# Nanobody design against a Bacillus KTSC domain-containing protein

The target, a KTSC domain-containing protein from Bacillus: MKRDPVQSTAMKSVGYEVAKQIVEVEFPDGDVYQYYPVPENIYKEFITADSLGTFFNKHIKPHYECRRINK

The starting nanobody (VHH): QVQLQESGGGLVQAGDSLRLSCTTSGSISSIVLTGWFRQAPGEEREFGASIVRSGSTSYADSVKGRFTISRDNAKNTVYLQMNSLKAEDTAVYYCAALDRARGLFAEDWDYWGQGTQVTVSS

Backbone model:
């Protein structure tokens, strides 16, 4: 999945896959996780939030299934 | 094993509406995502719309506002309501499904229907 770099201490890059409704997050330690199914409007709120880390921990991490996809 | 069967395709005029159906049978309890793709002659297959089992929907920009995906869990059927059809919507429409057991890889959909032709004349 294509990810874009972000301005955050909590994560390095994020991406969204529209067909599968997957948010993909790269963390500073190099781990990559996928969260699903995240509605596109939630993703748009996420990437425009004042703090990506705070939004993620409150609105994404506790509510969606995830998997680690490190290579 | 999962089988997908599309129906509802046909020949219509520009501006018309058409509803496609995708009925899922077999070992369907692990299906977490169903979607519609389309392929015009000489083109790559293009995402149209998807719906997760919980009801959340997603659409490609090219069809937003004109197409609506929905599901009837009692009938194991996913619908694509296509309104305000245009000549550029002419394609073979494919139903596809994703099985949780096989993972959520962007390039892989686990099951595909045989396709149904939609032709929009101007």
């Amino acid at each position: 999945m294509k990810r874009d770099p972000v301005q955050s201490t909590a994560m390095k890059s994020v991406g969204y896959e529209v067909a599968k409704q997957i948010v993909e997050v790269e963390f500073p330690d190099g781990d990559v996780y996928q969260y699903y199914p995240v509605p596109e409007n939630i993703y748009k709120e996420f990437i425009t939030a004042d703090s990506l880390g705070t939004f993620f921990n409150k609105h994404i991490k506790p509510h969606y299934e995830c998997r680690r996809i490190n290579k | 094993q999962v089988q997908l069967q599309e129906s509802g395709g046909g020949l219509v005029q520009a501006g018309d509406s058409l509803r496609l159906s995708c009925t899922t049978s077999g070992s369907i309890s692990s299906i977490v995502l169903t979607g519609w793709f389309r392929q015009a002659p000489g083109e790559e297959r293009e995402f149209g719309a998807s719906i997760v089992r919980s009801g959340s929907t997603s659409y490609a920009d090219s069809v937003k506002g004109r197409f609506t995906i929905s599901r009837d869990n009692a009938k194991n059927t996913v619908y694509l309501q296509m309104n305000s059809l245009k000549a550029e919507d002419t394609a073979v429409y494919y139903c596809a499904a994703l099985d949780r057991a096989r993972g959520l890889f962007a390039e892989d959909w686990d099951y595909w229907g045989q396709g149904t032709q939609v032709t929009v004349s101007s």

The site spans target residues Val18, Ala19, Lys20, Glu40 and Lys44 in helices, Gln21, Ile22, Gln34, Tyr36, Glu65 and Arg67 in strands, and Pro37 and Pro39 in loops. Numbering runs sequentially along each chain, without an antibody scheme.

Every structure and binding outcome here comes from computation, not experiment. Each step changes the binder and is compared with the parent sequence, the best design so far. The first parent is the starting nanobody, which the model cannot place on the target with confidence.

## The three binder loops

Step 1 changes leucine 33 to phenylalanine in CDR1, serine 58 to arginine in CDR2 and aspartate 108 to glutamate in CDR3. The result is a predicted loss. All three side chains grow, but neither design docks reliably, so contacts cannot explain it.

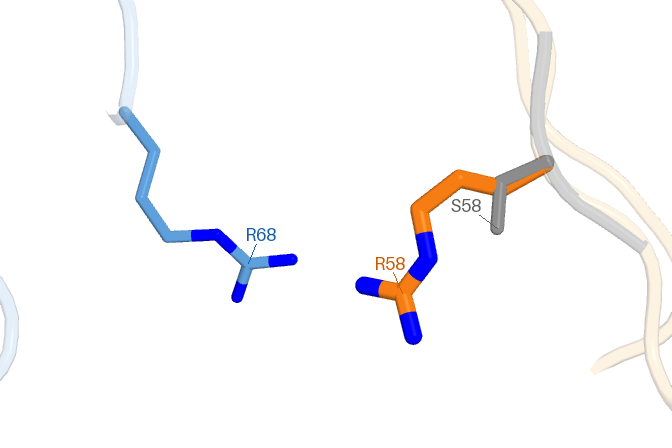
Serine 58 to arginine with target Arg68, the old binder laid onto the new pose (old side chain gray, new orange, target residues blue). Dashes in these pictures mark polar contacts in a single prediction; only those that persist from model to model count as bonds in the text.

Step 2 takes serine 50 to tyrosine and tyrosine 59 to phenylalanine in CDR2, and glycine 103 to methionine in CDR3, for a predicted loss. Replacing glycine generally restricts a loop, though the pose is too uncertain to show whether that matters.

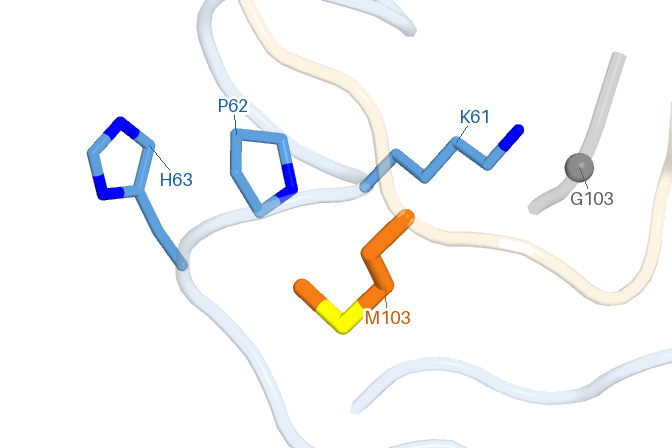
Glycine 103 to methionine with target Lys61, Pro62 and His63, the old binder laid onto the new pose.

In step 3, serine 58 to arginine joins glycine 103 to lysine and tryptophan 109 to serine in CDR3. A predicted loss follows. The binder acquires two positive charges and sheds a large ring without settling on the target.

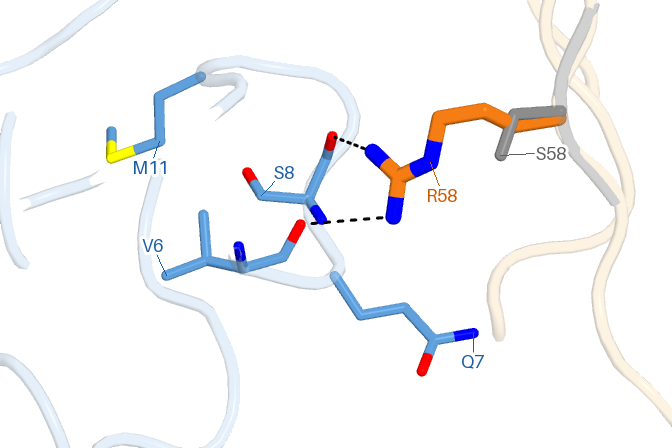
Serine 58 to arginine with target Val6, Gln7, Ser8 and Met11, the old binder laid onto the new pose.

Step 4 combines serine 56 to alanine in CDR2 with leucine 104 to alanine and aspartate 108 to phenylalanine in CDR3, and gives a predicted loss. Two side chains shrink and an acid becomes aromatic, with no dependable contacts to interpret.

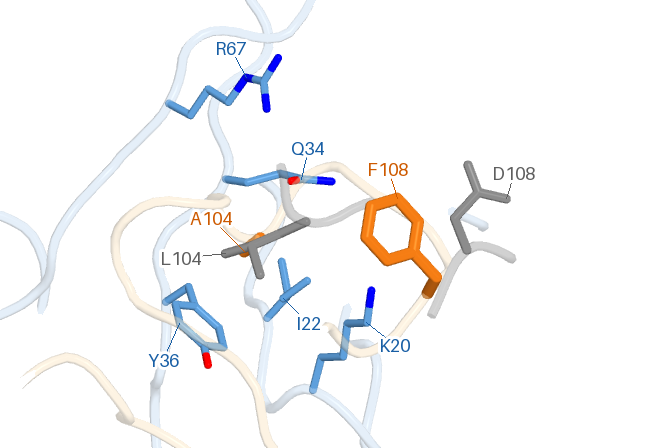
Leucine 104 to alanine and aspartate 108 to phenylalanine, with target Lys20, Ile22, Gln34, Tyr36 and Arg67.

## CDR2 and its neighboring loops

Step 5 changes serine 58 to arginine and tyrosine 59 to leucine. This is a predicted loss, with placement still uncertain. Arg58 has now appeared in three losing designs, though never alone.

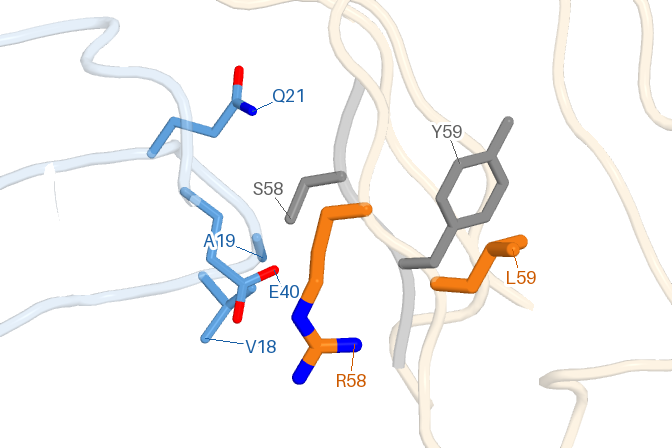
Serine 58 to arginine and tyrosine 59 to leucine, with target Val18, Ala19, Gln21 and Glu40.

Step 6, valine 52 to tyrosine with serine 58 to histidine, comes out as a predicted loss. Adding two rings to CDR2 leaves the docking unresolved.

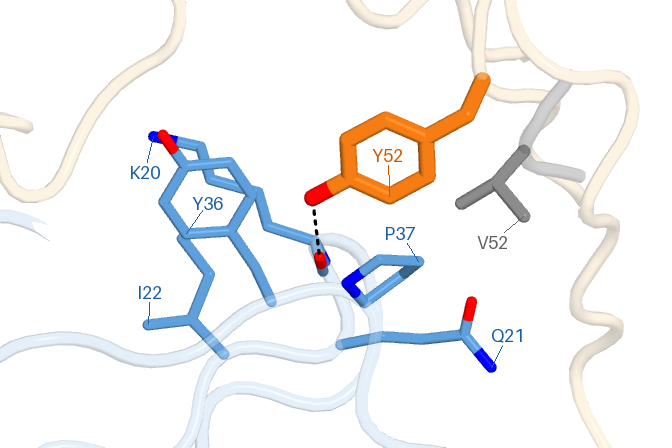
Valine 52 to tyrosine, with target Lys20, Gln21, Ile22, Tyr36 and Pro37.

Step 7 pairs leucine 33 to tryptophan with serine 58 to threonine, and predicted binding is essentially unchanged. Neither design has a trustworthy pose, so the tie says little about either position. The starting sequence remains the parent.

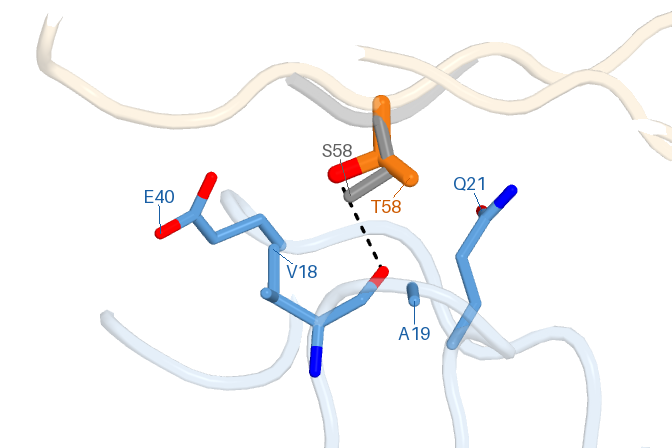
Serine 58 to threonine, with target Val18, Ala19, Gln21 and Glu40.

Step 8 changes arginine 53 to tryptophan in CDR2, and alanine 101 to arginine and leucine 104 to isoleucine in CDR3. It brings a predicted gain, and all three enter the parent sequence. The binder now has a credible pose, in which Ile104 rests against target Tyr36, a natural pairing of a nonpolar side chain and an aromatic ring. Trp53 and Arg101 make no consistent target contact, but the credit cannot be divided among the three.

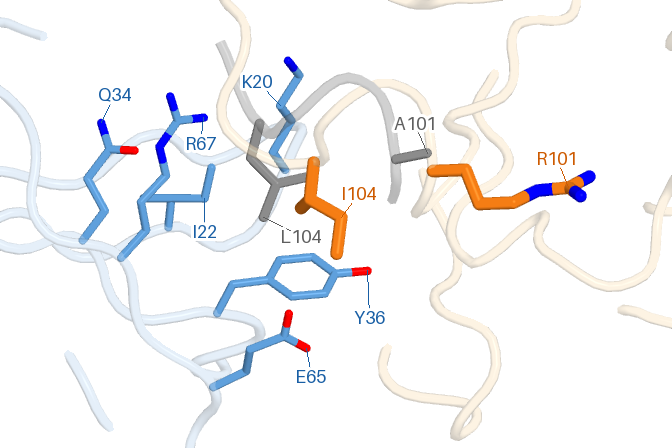
Leucine 104 to isoleucine and alanine 101 to arginine, with target Lys20, Ile22, Gln34, Tyr36, Glu65 and Arg67.

Step 9 takes leucine 33 to phenylalanine, phenylalanine 105 to isoleucine in CDR3 and aspartate 108 to tyrosine, for a predicted loss. In the parent, Leu33 lies against target Lys20, and the backbone of Asp108 hydrogen-bonds to that lysine. Phe105 covers target Gln34, Tyr36, Cys66 and Arg67. The variant has no reliable pose, perhaps because isoleucine cannot replace that broad, flat ring or because Phe33 crowds the lysine.

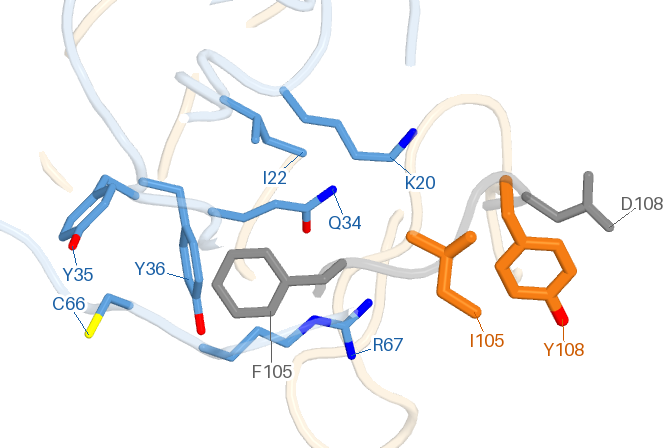
Phenylalanine 105 to isoleucine and aspartate 108 to tyrosine, with target Lys20, Gln34, Tyr36, Cys66 and Arg67.

Step 10 changes serine 54 to threonine and serine 58 to alanine, both in CDR2. The pair yields a predicted gain and is carried forward. Thr54 grazes target Pro37, where serine had no regular contact. Ala58 gives up the serine's hydrogen bond to the backbone of target Val18 but still nestles against target Val18 and Gln21. A close fit may matter more here than that bond, although neither change is tested alone.

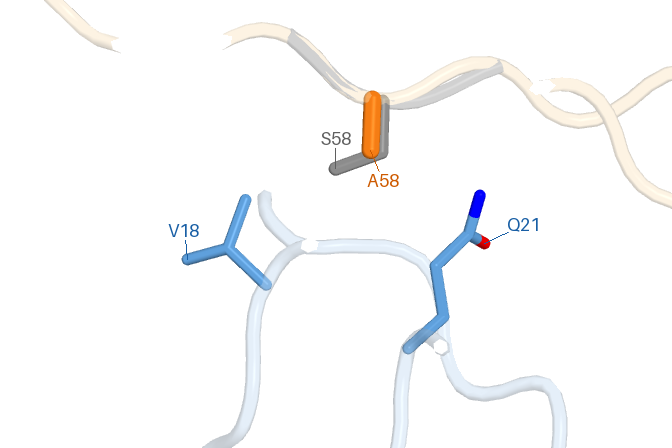
Serine 58 to alanine, with target Val18 and Gln21.

## Around target Lys20 and Gln21

Step 11 makes the changes leucine 33 to arginine, threonine 57 to isoleucine in CDR2 and alanine 106 to leucine in CDR3. The predicted loss is large. In the parent, Leu33 contacts target Lys20, the Ala106 backbone hydrogen-bonds to it, and Thr57 brushes target Gln21. The variant no longer docks convincingly. Arginine beside lysine could cause repulsion, but the other changes may contribute.

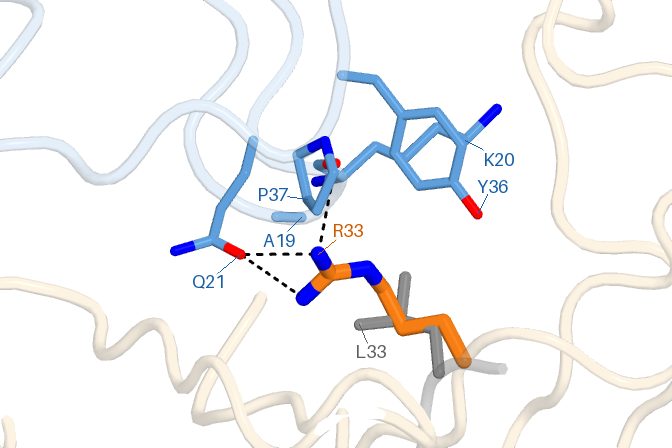
Leucine 33 to arginine, with target Ala19, Lys20, Gln21, Tyr36 and Pro37.

Step 12 changes valine 52 to methionine, leucine 98 to aspartate in CDR3 and alanine 106 to arginine. The prediction is about level, so the parent sequence stays. Asp98 trades leucine's packing on target Lys20 for a salt bridge. Arg106 keeps the backbone hydrogen bond to that lysine, and the Ile104 backbone adds another. Met52, however, holds only target Pro37, whereas valine also reached target Tyr36, and binder Val32 loses its backbone hydrogen bond to that tyrosine. These effects may cancel.

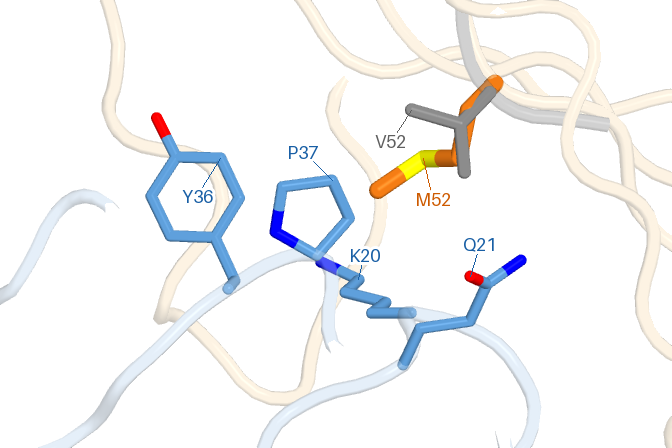
Valine 52 to methionine, with target Lys20, Gln21, Tyr36 and Pro37.

In step 13, threonine 54 to isoleucine, serine 56 to aspartate and phenylalanine 105 to leucine produce a large predicted loss. The pose becomes unreliable. The changes affect Thr54's light touch on target Pro37, Ser56's backbone and side-chain hydrogen bonds to target Gln21, and the ring over the target strands. Aspartate cannot donate a hydrogen bond as serine does, and leucine lacks a flat face, so either could be responsible.

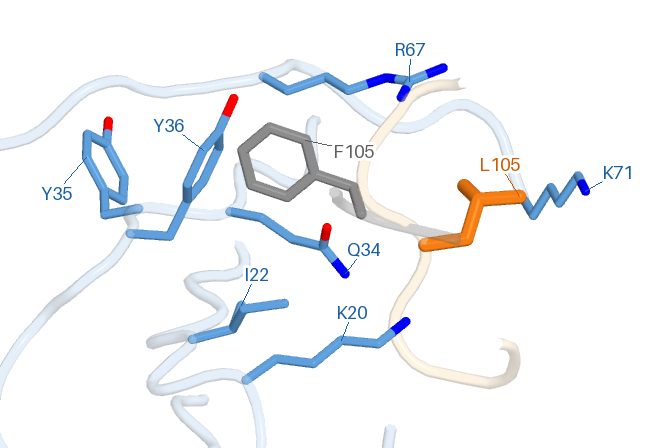
Phenylalanine 105 to leucine, with target Lys20, Ile22, Gln34, Tyr36 and Arg67.

Step 14, tyrosine 59 to phenylalanine with leucine 98 to tyrosine, leaves predicted binding about the same and is not kept. Either ring at 59 just reaches target Val18. Tyr98 preserves the packing on target Lys20 and adds a hydrogen bond to it. Possibly offsetting this, Asp108 loses its backbone bond to that lysine, Trp109 its packing on target Ala19, and Phe105 its packing on target Cys66.

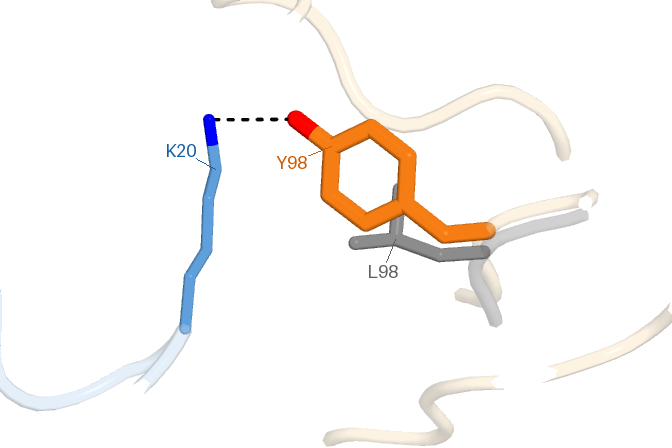
Leucine 98 to tyrosine, with target Lys20.

Step 15 changes serine 56 to asparagine, tyrosine 59 to isoleucine and arginine 100 to glutamate in CDR3. A predicted loss results. Asn56 only skims target Gln21 and Pro39, losing both of serine's hydrogen bonds to the glutamine, and Ile59 drops the faint contact with target Val18. Arg100 formed a salt bridge with target Glu65, whereas Glu100 puts two negative charges close together. The lost bonds and the repulsion are both plausible causes.

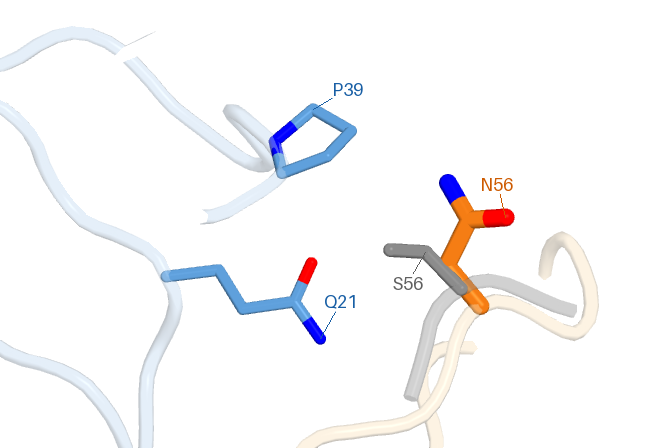
Serine 56 to asparagine, with target Gln21 and Pro39.

## Binder position 58 and CDR3

Step 16 takes alanine 58 to tyrosine and phenylalanine 105 to tyrosine, for a large predicted loss. The model can no longer place the binder. A ring may not fit where Ala58 meets target Val18 and Gln21, and the added hydroxyl at 105 may disturb the packing around target Gln34, Tyr36 and Arg67.

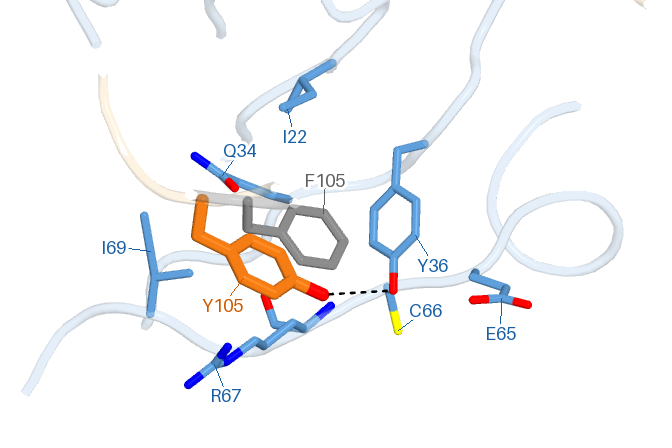
Phenylalanine 105 to tyrosine, with target Ile22, Gln34, Tyr36, Glu65, Cys66 and Arg67.

Step 17 changes leucine 98 to phenylalanine, aspartate 108 to tyrosine and tryptophan 109 to leucine. The outcome is a predicted loss. Phe98 still lies against target Lys20, and Tyr108 retains the backbone bond to it. Leu109 only grazes that lysine, where tryptophan covered both it and target Ala19. Binder Val52 gains packing on target Gln21, while binder Val32 loses its backbone bond to target Tyr36. The contacts single out no cause, but the surviving pose suggests that Tyr108 alone did not unsettle step 9.

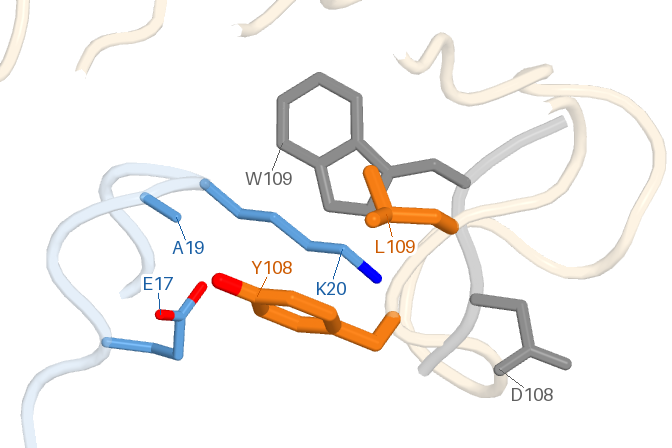
Tryptophan 109 to leucine and aspartate 108 to tyrosine, with target Glu17, Ala19 and Lys20.

Step 18 pairs alanine 58 to asparagine with phenylalanine 105 to tyrosine. The predicted loss is large, and neither position keeps a dependable contact. Sharing Tyr105 with step 16 makes the hydroxyl a suspect, but both steps also enlarge residue 58, so the effects remain entangled.

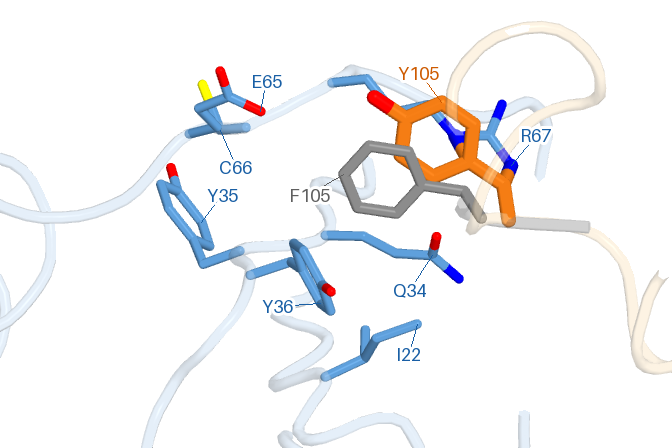
Phenylalanine 105 to tyrosine, with target Ile22, Gln34, Tyr35, Tyr36, Glu65, Cys66 and Arg67.

Step 19 changes leucine 98 to tyrosine, arginine 102 to glycine and tryptophan 109 to tyrosine, all in CDR3. They deliver a large predicted gain and are kept. Tyr98 adds a hydrogen bond to the existing packing on target Lys20. Tyr109 touches target Ala19 and Lys20 more lightly than tryptophan did, and neither residue at 102 makes steady contact.

Elsewhere, binder Arg101 gains a salt bridge with target Glu65, Val52 packs against target Gln21, and Thr54 settles onto target Pro37. Binder Val32 and Asp108 lose their backbone bonds to target Tyr36 and Lys20 respectively, and Phe105 leaves target Cys66. Tyr98 brought no net gain in step 14, so it probably does not act alone. Glycine may let the loop reseat, but no variant isolates that effect.

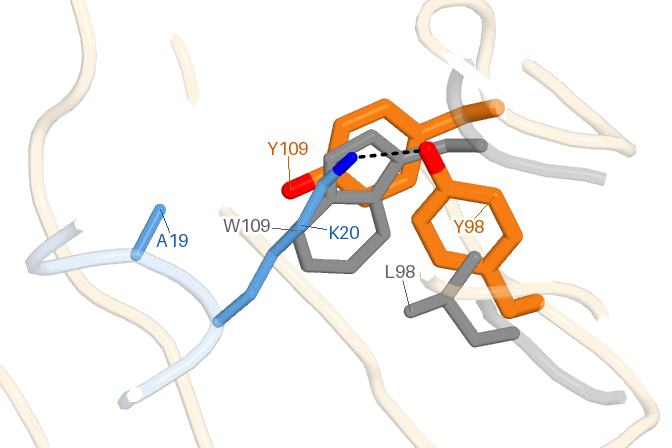
Tryptophan 109 to tyrosine and leucine 98 to tyrosine, with target Ala19 and Lys20.

## The whole interface

The step 19 design is the best overall, a large predicted gain over the start, with an interface modelled at moderate confidence.

Its sequence: QVQLQESGGGLVQAGDSLRLSCTTSGSISSIVLTGWFRQAPGEEREFGASIVWTGSTAYADSVKGRFTISRDNAKNTVYLQMNSLKAEDTAVYYCAAYDRRGGIFAEDYDYWGQGTQVTVSS

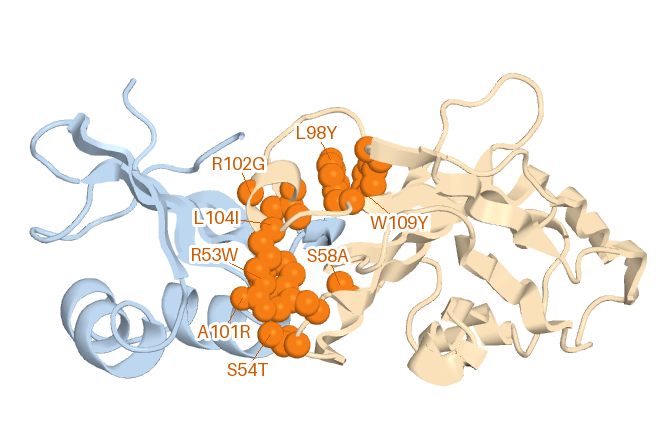
The final complex, with the target pale blue, the binder pale orange and side chains that differ from the start as orange spheres.

The predictions favor a binder that surrounds target Lys20. Leu33 and Tyr98 pack against it, while Tyr98 and the backbones of Ile104 and Ala106 supply hydrogen bonds. Beside it, target Ala19 meets framework Phe47 and hydrogen-bonds through its backbone to binder Ser50.

Around target Tyr36, the predictions favor nonpolar and aromatic side chains. Binder Phe105 covers target Ile22, Gln34, Tyr36 and Arg67, Ile104 and Trp53 also meet the tyrosine, and Val52, Trp53 and Thr54 gather at target Pro37. At target Gln21 they favor small residues, with binder Ser56 for hydrogen bonding and Ala58 for close packing that extends to target Val18.

Positive binder residues suit the target's acids. Arg101 pairs with target Glu65, and framework Lys64 with target Glu40, although it also sits near the like charge of target Lys44.

The predictions argue against replacing binder Phe105 or Ser56, putting large side chains at 58, placing arginine at 33 beside target Lys20, or bringing an acid close to target Glu65. Each caution rests on combined changes, so single substitutions would be needed to separate them.